# Stepwise mutation of an antibody Fv against a Bacillus DUF2642 protein

The target is a DUF2642 domain-containing protein from Bacillus, or possibly one domain of it: MEKNYEPRPLTELGDLIGQAILIVCEHGAFEGGLKDISREDIHIEVGEGQVIAVDRSVLDEDLTELYVVEV

The starting binder is an antibody Fv with heavy and light variable domains: VH: EVQLVQSGAEVKKPGSSVKVSCKASGGTSSFSTISWVRQAPGQGLEWMGGILLDYGITNYAQKFQGRVTITADESTSTAYMELSSLRSEDTAVYYCARSPKSHPYALASWGQGTLVTVSS VL: NFMLTQPHSVSESPGKTVTISCTRSSGSVRSSSYYWYQQRPGSAPTTVIYRNTNRPSGVPDRFSGSIDSSSNSASLTISGLKTEDEADYYCQSRDSSTRGVVFGGGTKLTVL

Backbone model:
Amino acid sequence: MEKNYEPRPLTELGDLIGQAILIVCEHGAFEGGLKDISREDIHIEVGEGQVIAVDRSVLDEDLTELYVVEV
Amino acid sequence: EVQLVQSGAEVKKPGSSVKVSCKASGGTSSFSTISWVRQAPGQGLEWMGGILLDYGITNYAQKFQGRVTITADESTSTAYMELSSLRSEDTAVYYCARSPKSHPYALASWGQGTLVTVSS
Amino acid sequence: NFMLTQPHSVSESPGKTVTISCTRSSGSVRSSSYYWYQQRPGSAPTTVIYRNTNRPSGVPDRFSGSIDSSSNSASLTISGLKTEDEADYYCQSRDSSTRGVVFGGGTKLTVL
């Protein structure tokens, strides 16, 4: 199935827990299942059983782009 | 080190289209984006749009929305920019530039440029 | 959205220091990062500064970048000017509202 990337405001990130997202910022691009948002990090499952932590400070950057991934 | 090689110069009539290619000699697997930037004679740099390669996401400058199409062919490691409904103001050198995956917003390497001349 | 304003031209003697400004028209200069490109006549641009202050490999440390909140500007400073530094210089940032790239108008540096 072809993926579609729907842009979303960063303020909606908390509503997307459990969904597939893509974050693009000055430090890279991170696609996966949004698992959790802590005080310090955003946790994204990028592979089977692999969870990465993205520094929460990227949410304060004007250049950060958020997409919901739809199949 | 990846080299970006663009297609050759073109002379076009008003109302026609042009498609410029940008081939990455070392492949595109290390790229996050390919961007297209033009420069009219004696003028500054003007961003046209770009493509986020792993995701197929395109973004176009408002000025070119509806006239520009940016695509990529992974099998040939080549990106394309097509500009339609050409006018004399579109006479420019067209550059492709790549961004590495670690810095998606940096235009780190540039192609040699492709002169497109639009004349009646 | 915003514009980036650079002086049209600057000149200075070999061995001296020049600073090229890049003034943001609206919103804070600290809202995004700034990139600097050198373009010699007849050539494609090359990156000399990325993300405000960082130099790519091969760029001499006499090239430096800075941000000044009070003037709402980014700056490129070139010390120990050499004749080969004669080029056009462009600042660039991104506009999050359009997801687009914004270039300054460019500055012609003459080394006399």

Numbering is sequential along each chain and follows no antibody scheme. The site combines a strand surface, including target Y5, L22, V24, A29, E65 and Y67, with loops bearing target E26, D62 and L63. The heavy chain covers much of the strand surface, while the light chain gathers around target D62 to E65. All structures and binding changes described here are computational predictions, not experimental observations.

## Step 1: heavy Y55L

When heavy Y55L is introduced, the predicted complex is weaker. The CDR-H2 tyrosine lies across target Y5, L22, A29 and E31, whereas the leucine variant cannot be placed reliably. A broad ring probably covers this strand surface better than a shorter, branched side chain. The starting design is retained.

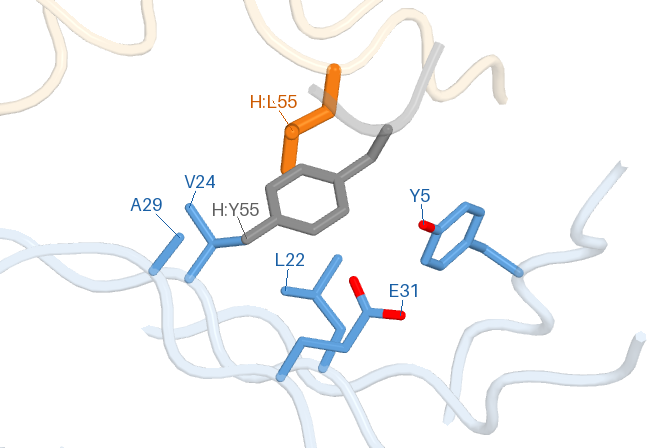
Heavy Y55L, with the old side chain in gray, the new one in orange, and target Y5, L22, V24, A29 and E31 in blue. These views use one predicted model apiece and draw its polar contacts as dashes; the text counts only contacts that most of the models share.

## Step 2: light R99K

With light R99K, predicted affinity roughly holds. The CDR-L3 arginine rests against target P7, E65 and Y67, while lysine reaches only E65, and heavy Y105 loses its hydrogen bond to the target V24 backbone. Keeping a positive charge beside the glutamate may explain why these losses cost little. The mutation is not adopted.

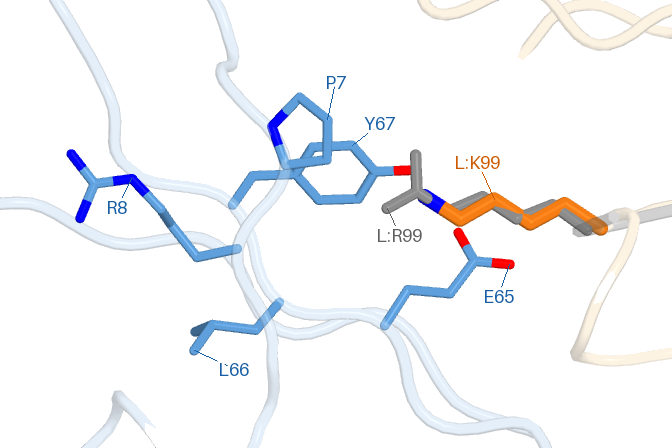
Light R99K beside target P7, R8, E65, L66 and Y67.

## Step 3: heavy S102G

Applied to the starting design, heavy S102G favors binding in the model. This CDR-H3 position is peripheral: serine grazes target E26, H27 and G28, and glycine grazes target C25, E26 and L63.

The pose shifts, however. Heavy F31 meets target A29, and light S33 gains hydrogen bonds to target D62, while heavy L52, Y55 and P104 lose contact with target V24, E31 and E26, respectively. Glycine's backbone freedom may let the loop settle differently. This variant becomes the best design so far.

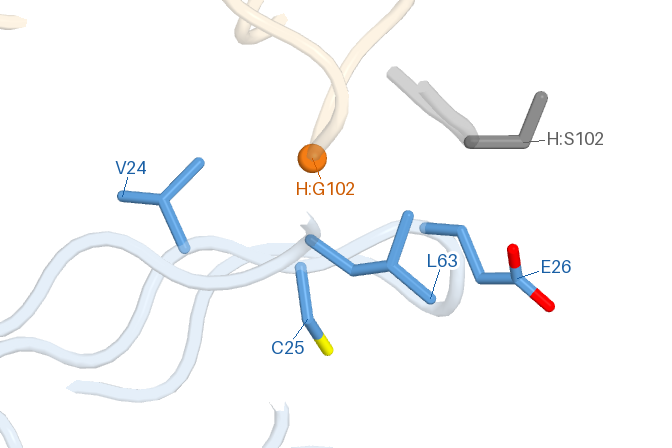
Heavy S102G near target V24, C25, E26 and L63, with the old binder laid onto the new pose.

## Step 4: light R51W

In the presence of light R51W, modelled binding appears greatly diminished. The CDR-L2 arginine contacts target L63, and the tryptophan variant yields no dependable pose. A rigid indole may fit poorly here, and the mutation also removes a positive charge facing an acidic site. Arginine stays.

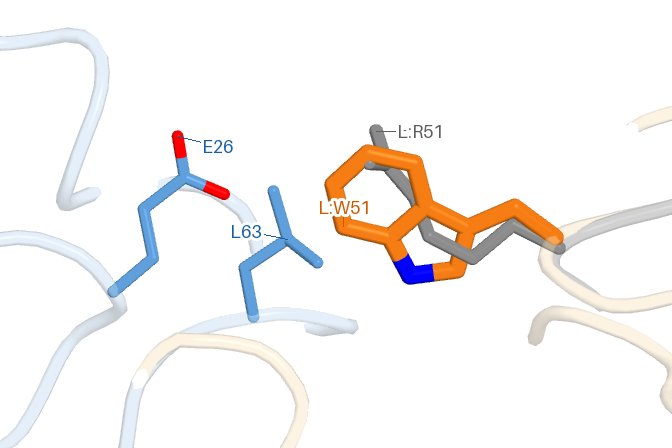
Light R51W near target E26 and L63, with the variant laid onto the earlier design's pose.

## Step 5: heavy G102S and Y105W

Predicted binding by the variant with heavy G102S and Y105W surpasses that of the best design so far. In CDR-H3, the restored serine again skims target E26, H27 and G28. The tyrosine's hydrogen bond to target E65 gives way to tryptophan packing against target V24, C25, E26 and E65. As the pose shifts, heavy L52 regains target V24, heavy P104 meets target C25 and E26, and the heavy F31 and light S33 contacts gained in step 3 disappear.

Because G102S undoes the earlier mutation, this design differs from the start only by heavy Y105W. Tryptophan therefore improves on the original tyrosine, plausibly by covering more surface, although the separate effect of restoring serine beside it is unknown. Both mutations are carried forward.

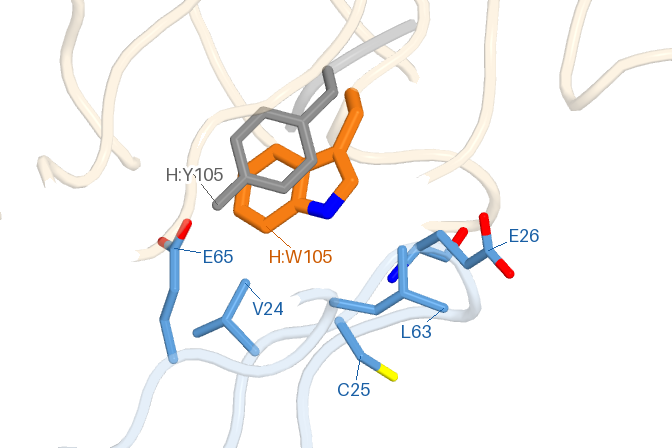
Heavy Y105W among target V24, C25, E26, L63 and E65, with the old binder laid onto the new pose.

## Step 6: light R94N

When light R94N is introduced, the computed complex is far weaker. The CDR-L3 arginine forms a salt bridge with target E65, which the shorter, neutral asparagine cannot reproduce. The variant's placement is uncertain, but losing this charge pair is a likely cause. The mutation is discarded.

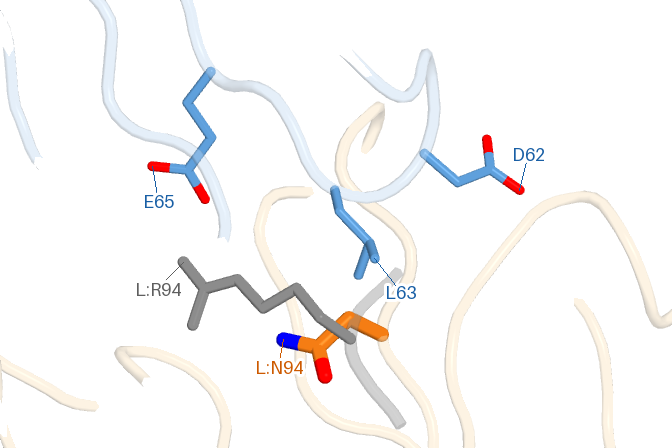
Light R94N beside target D62, L63 and E65.

## Step 7: light S96F

As a result of light S96F, predicted affinity decreases sharply. This CDR-L3 serine hydrogen-bonds to target E65 and the backbone of target D62. Phenylalanine lies against target D62, L63 and E65 but makes neither bond, suggesting that nonpolar contact is a poor substitute for a hydroxyl among these polar groups. Serine is retained.

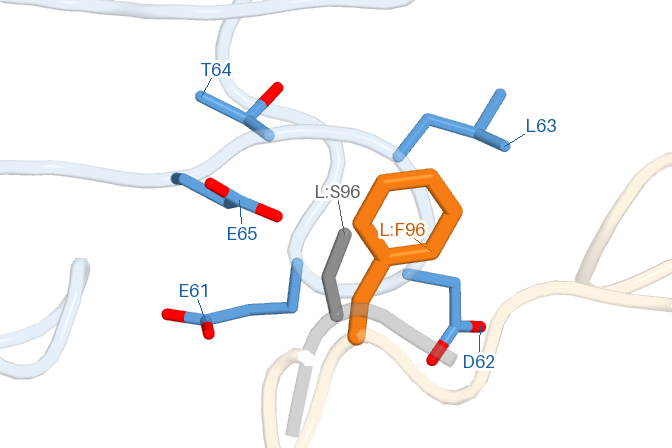
Light S96F alongside target E61 through E65.

## Step 8: light R94S

Applied to the best design so far, light R94S strongly disfavors predicted binding. The arginine that pairs with target E65 is again removed, and no trustworthy pose emerges. Together with the asparagine result, this suggests that polarity alone is insufficient without arginine's reach and charge. Arginine remains.

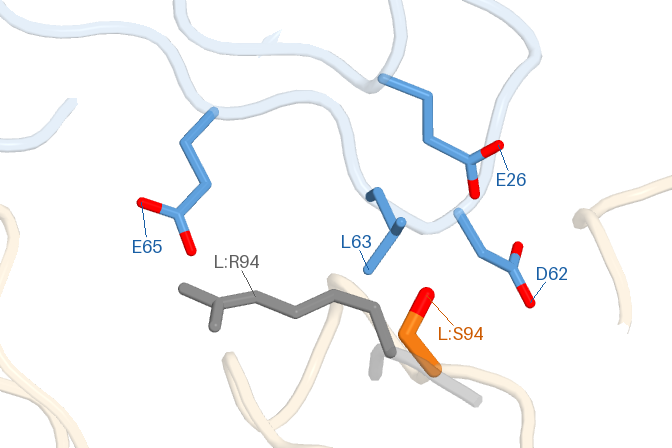
Light R94S with target E26, D62, L63 and E65.

## Step 9: light S96L

In the presence of light S96L, computed binding appears much diminished. Leucine has no hydroxyl to offer target E65 or the D62 backbone, and the model cannot settle on its contacts. Aromatic and aliphatic replacements thus both fare badly, though lost hydrogen bonding cannot be separated from added bulk. The mutation is dropped.

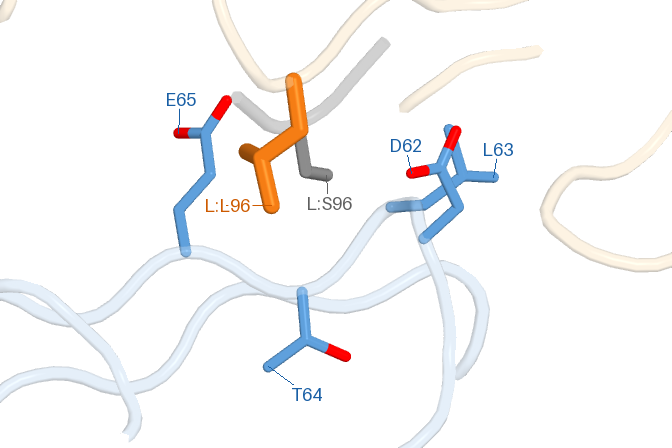
Light S96L alongside target D62 through E65.

## Step 10: light S31R

Modelled binding by the light S31R variant surpasses that of the best design so far. The CDR-L1 serine rests on target D62; arginine keeps that contact and adds a salt bridge to target D60. Light R24 also pairs with target D62, and light S96 packs against that residue while losing the bond to its backbone.

Light D95 now sits near the like charge of target D62, and heavy P104 leaves target C25. The new attraction to this acidic stretch appears to outweigh those costs, and the mutation is kept.

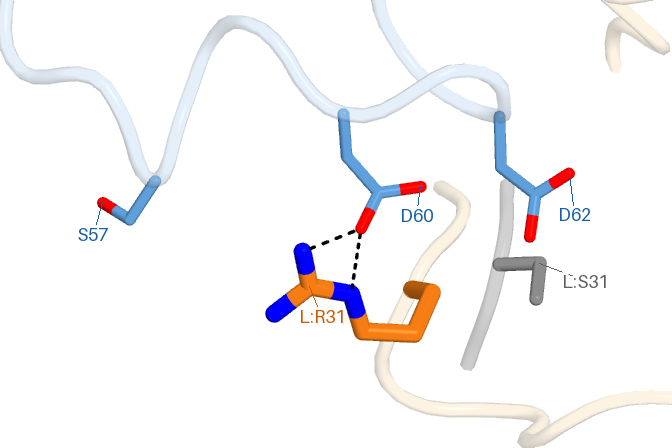
Light S31R near target S57, D60 and D62.

## Step 11: heavy H103I

When heavy H103I is introduced, the predicted complex is about as tight as before. Histidine and isoleucine alike only brush target E26 from CDR-H3. Light R99 gains contact with target Y67, and light D95 is no longer close to target D62, but no clear benefit follows. Histidine is retained.

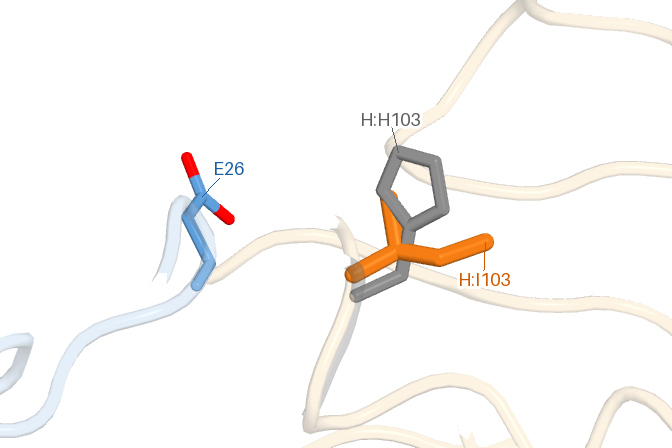
Heavy H103I next to target E26.

## Step 12: heavy H103N

As a result of heavy H103N, predicted affinity increases. Asparagine sits against target E26, which histidine scarcely reaches, and light S96 recovers its hydrogen bond to the target D62 backbone. The changes at light R99 and D95 match those seen with isoleucine, so they are unlikely to explain the gain alone. The closer fit of a small polar residue and the restored bond are better candidates. This mutation is carried forward.

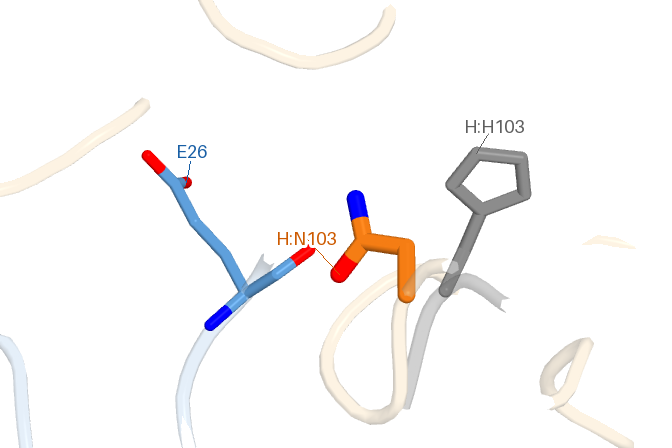
Heavy H103N next to target E26.

## Step 13: light S32F

Applied to the best design so far, light S32F strongly disfavors binding in the model. The CDR-L1 serine makes only glancing contact with target L63, whereas phenylalanine lies on target D62. Light R94 gains contacts with target D62, L63 and E65, but light R31 loses its packing against target D62, and heavy P104 parts from target E26 and G28. The ring seems to disturb the seating of both chains. Serine stays.

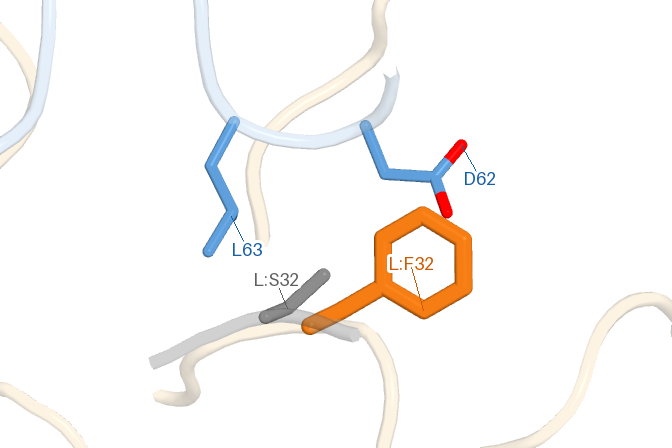
Light S32F beside target D62 and L63.

## Step 14: heavy Y55V

In the presence of heavy Y55V, predicted binding appears diminished. Valine keeps the tyrosine's contact with target Y5 but gives up target L22, A29 and E31. Heavy L52 also leaves target V24, and light S96 loses its bond to the target D62 backbone. As with leucine, a smaller aliphatic side chain seems unable to span the patch. Tyrosine is retained.

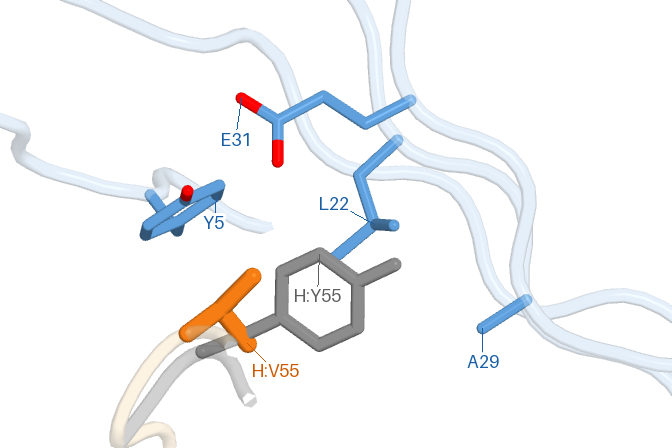
Heavy Y55V with target Y5, L22, A29 and E31.

## Step 15: heavy P104Y

Computed binding by the heavy P104Y variant surpasses that of the best design so far. The CDR-H3 proline contacts target V24, E26 and G28. Tyrosine covers target V24, G28 and A29 and forms a backbone-to-backbone hydrogen bond with target E26. Light R31 gains packing against target D60, while heavy N103 loses its own against target E26. Both the larger ring and the backbone NH, which proline lacks, may contribute. The mutation is adopted.

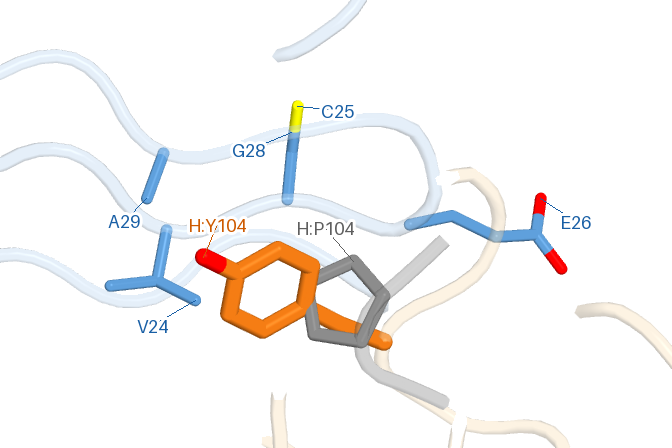
Heavy P104Y among target V24, C25, E26, G28 and A29.

## The final design

The best design overall carries heavy H103N, P104Y and Y105W with light S31R. It is predicted to bind far better than the start, and its interface is modelled with confidence.

Its sequence is: VH: EVQLVQSGAEVKKPGSSVKVSCKASGGTSSFSTISWVRQAPGQGLEWMGGILLDYGITNYAQKFQGRVTITADESTSTAYMELSSLRSEDTAVYYCARSPKSNYWALASWGQGTLVTVSS VL: NFMLTQPHSVSESPGKTVTISCTRSSGSVRRSSYYWYQQRPGSAPTTVIYRNTNRPSGVPDRFSGSIDSSSNSASLTISGLKTEDEADYYCQSRDSSTRGVVFGGGTKLTVL

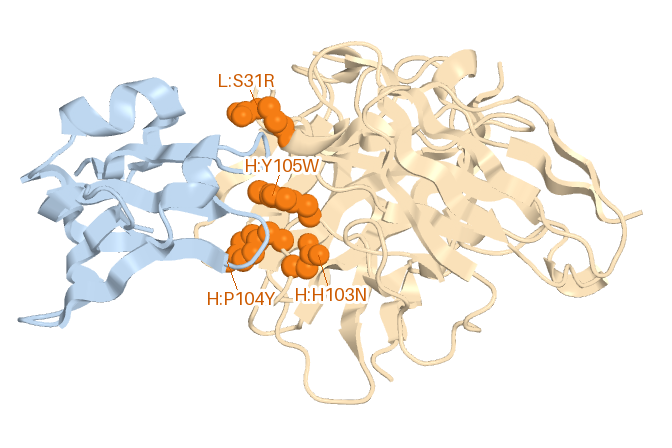
The whole final complex, with the target in pale blue, the binder in pale orange, and side chains that differ from the start as orange spheres.

## What this target wants from a binder

On the heavy chain, the predictions favor broad aromatic side chains: Y55 over target Y5, L22, A29 and E31, Y104 over target V24, G28 and A29, and W105 between target V24 and E65. Heavy L52 and I57 add nonpolar contact. At heavy 103, asparagine fares better than histidine or isoleucine, although its direct packing does not persist in the final model.

On the light chain, they favor long, positive side chains facing the target's acids. In the final model, light R94 pairs with target E65, light R51 with target E26, and light R24 and R31 with target D62, with light R31 also bonding to the target D60 backbone. Light R99 tolerates lysine. Small hydroxyl side chains suit light 32 and 96, the latter bonding to target E65 and the D62 backbone.

The predictions argue against replacing heavy Y55 with a smaller aliphatic residue, neutralizing light R94, putting tryptophan at light 51, or placing bulky hydrophobic groups at light 32 or 96.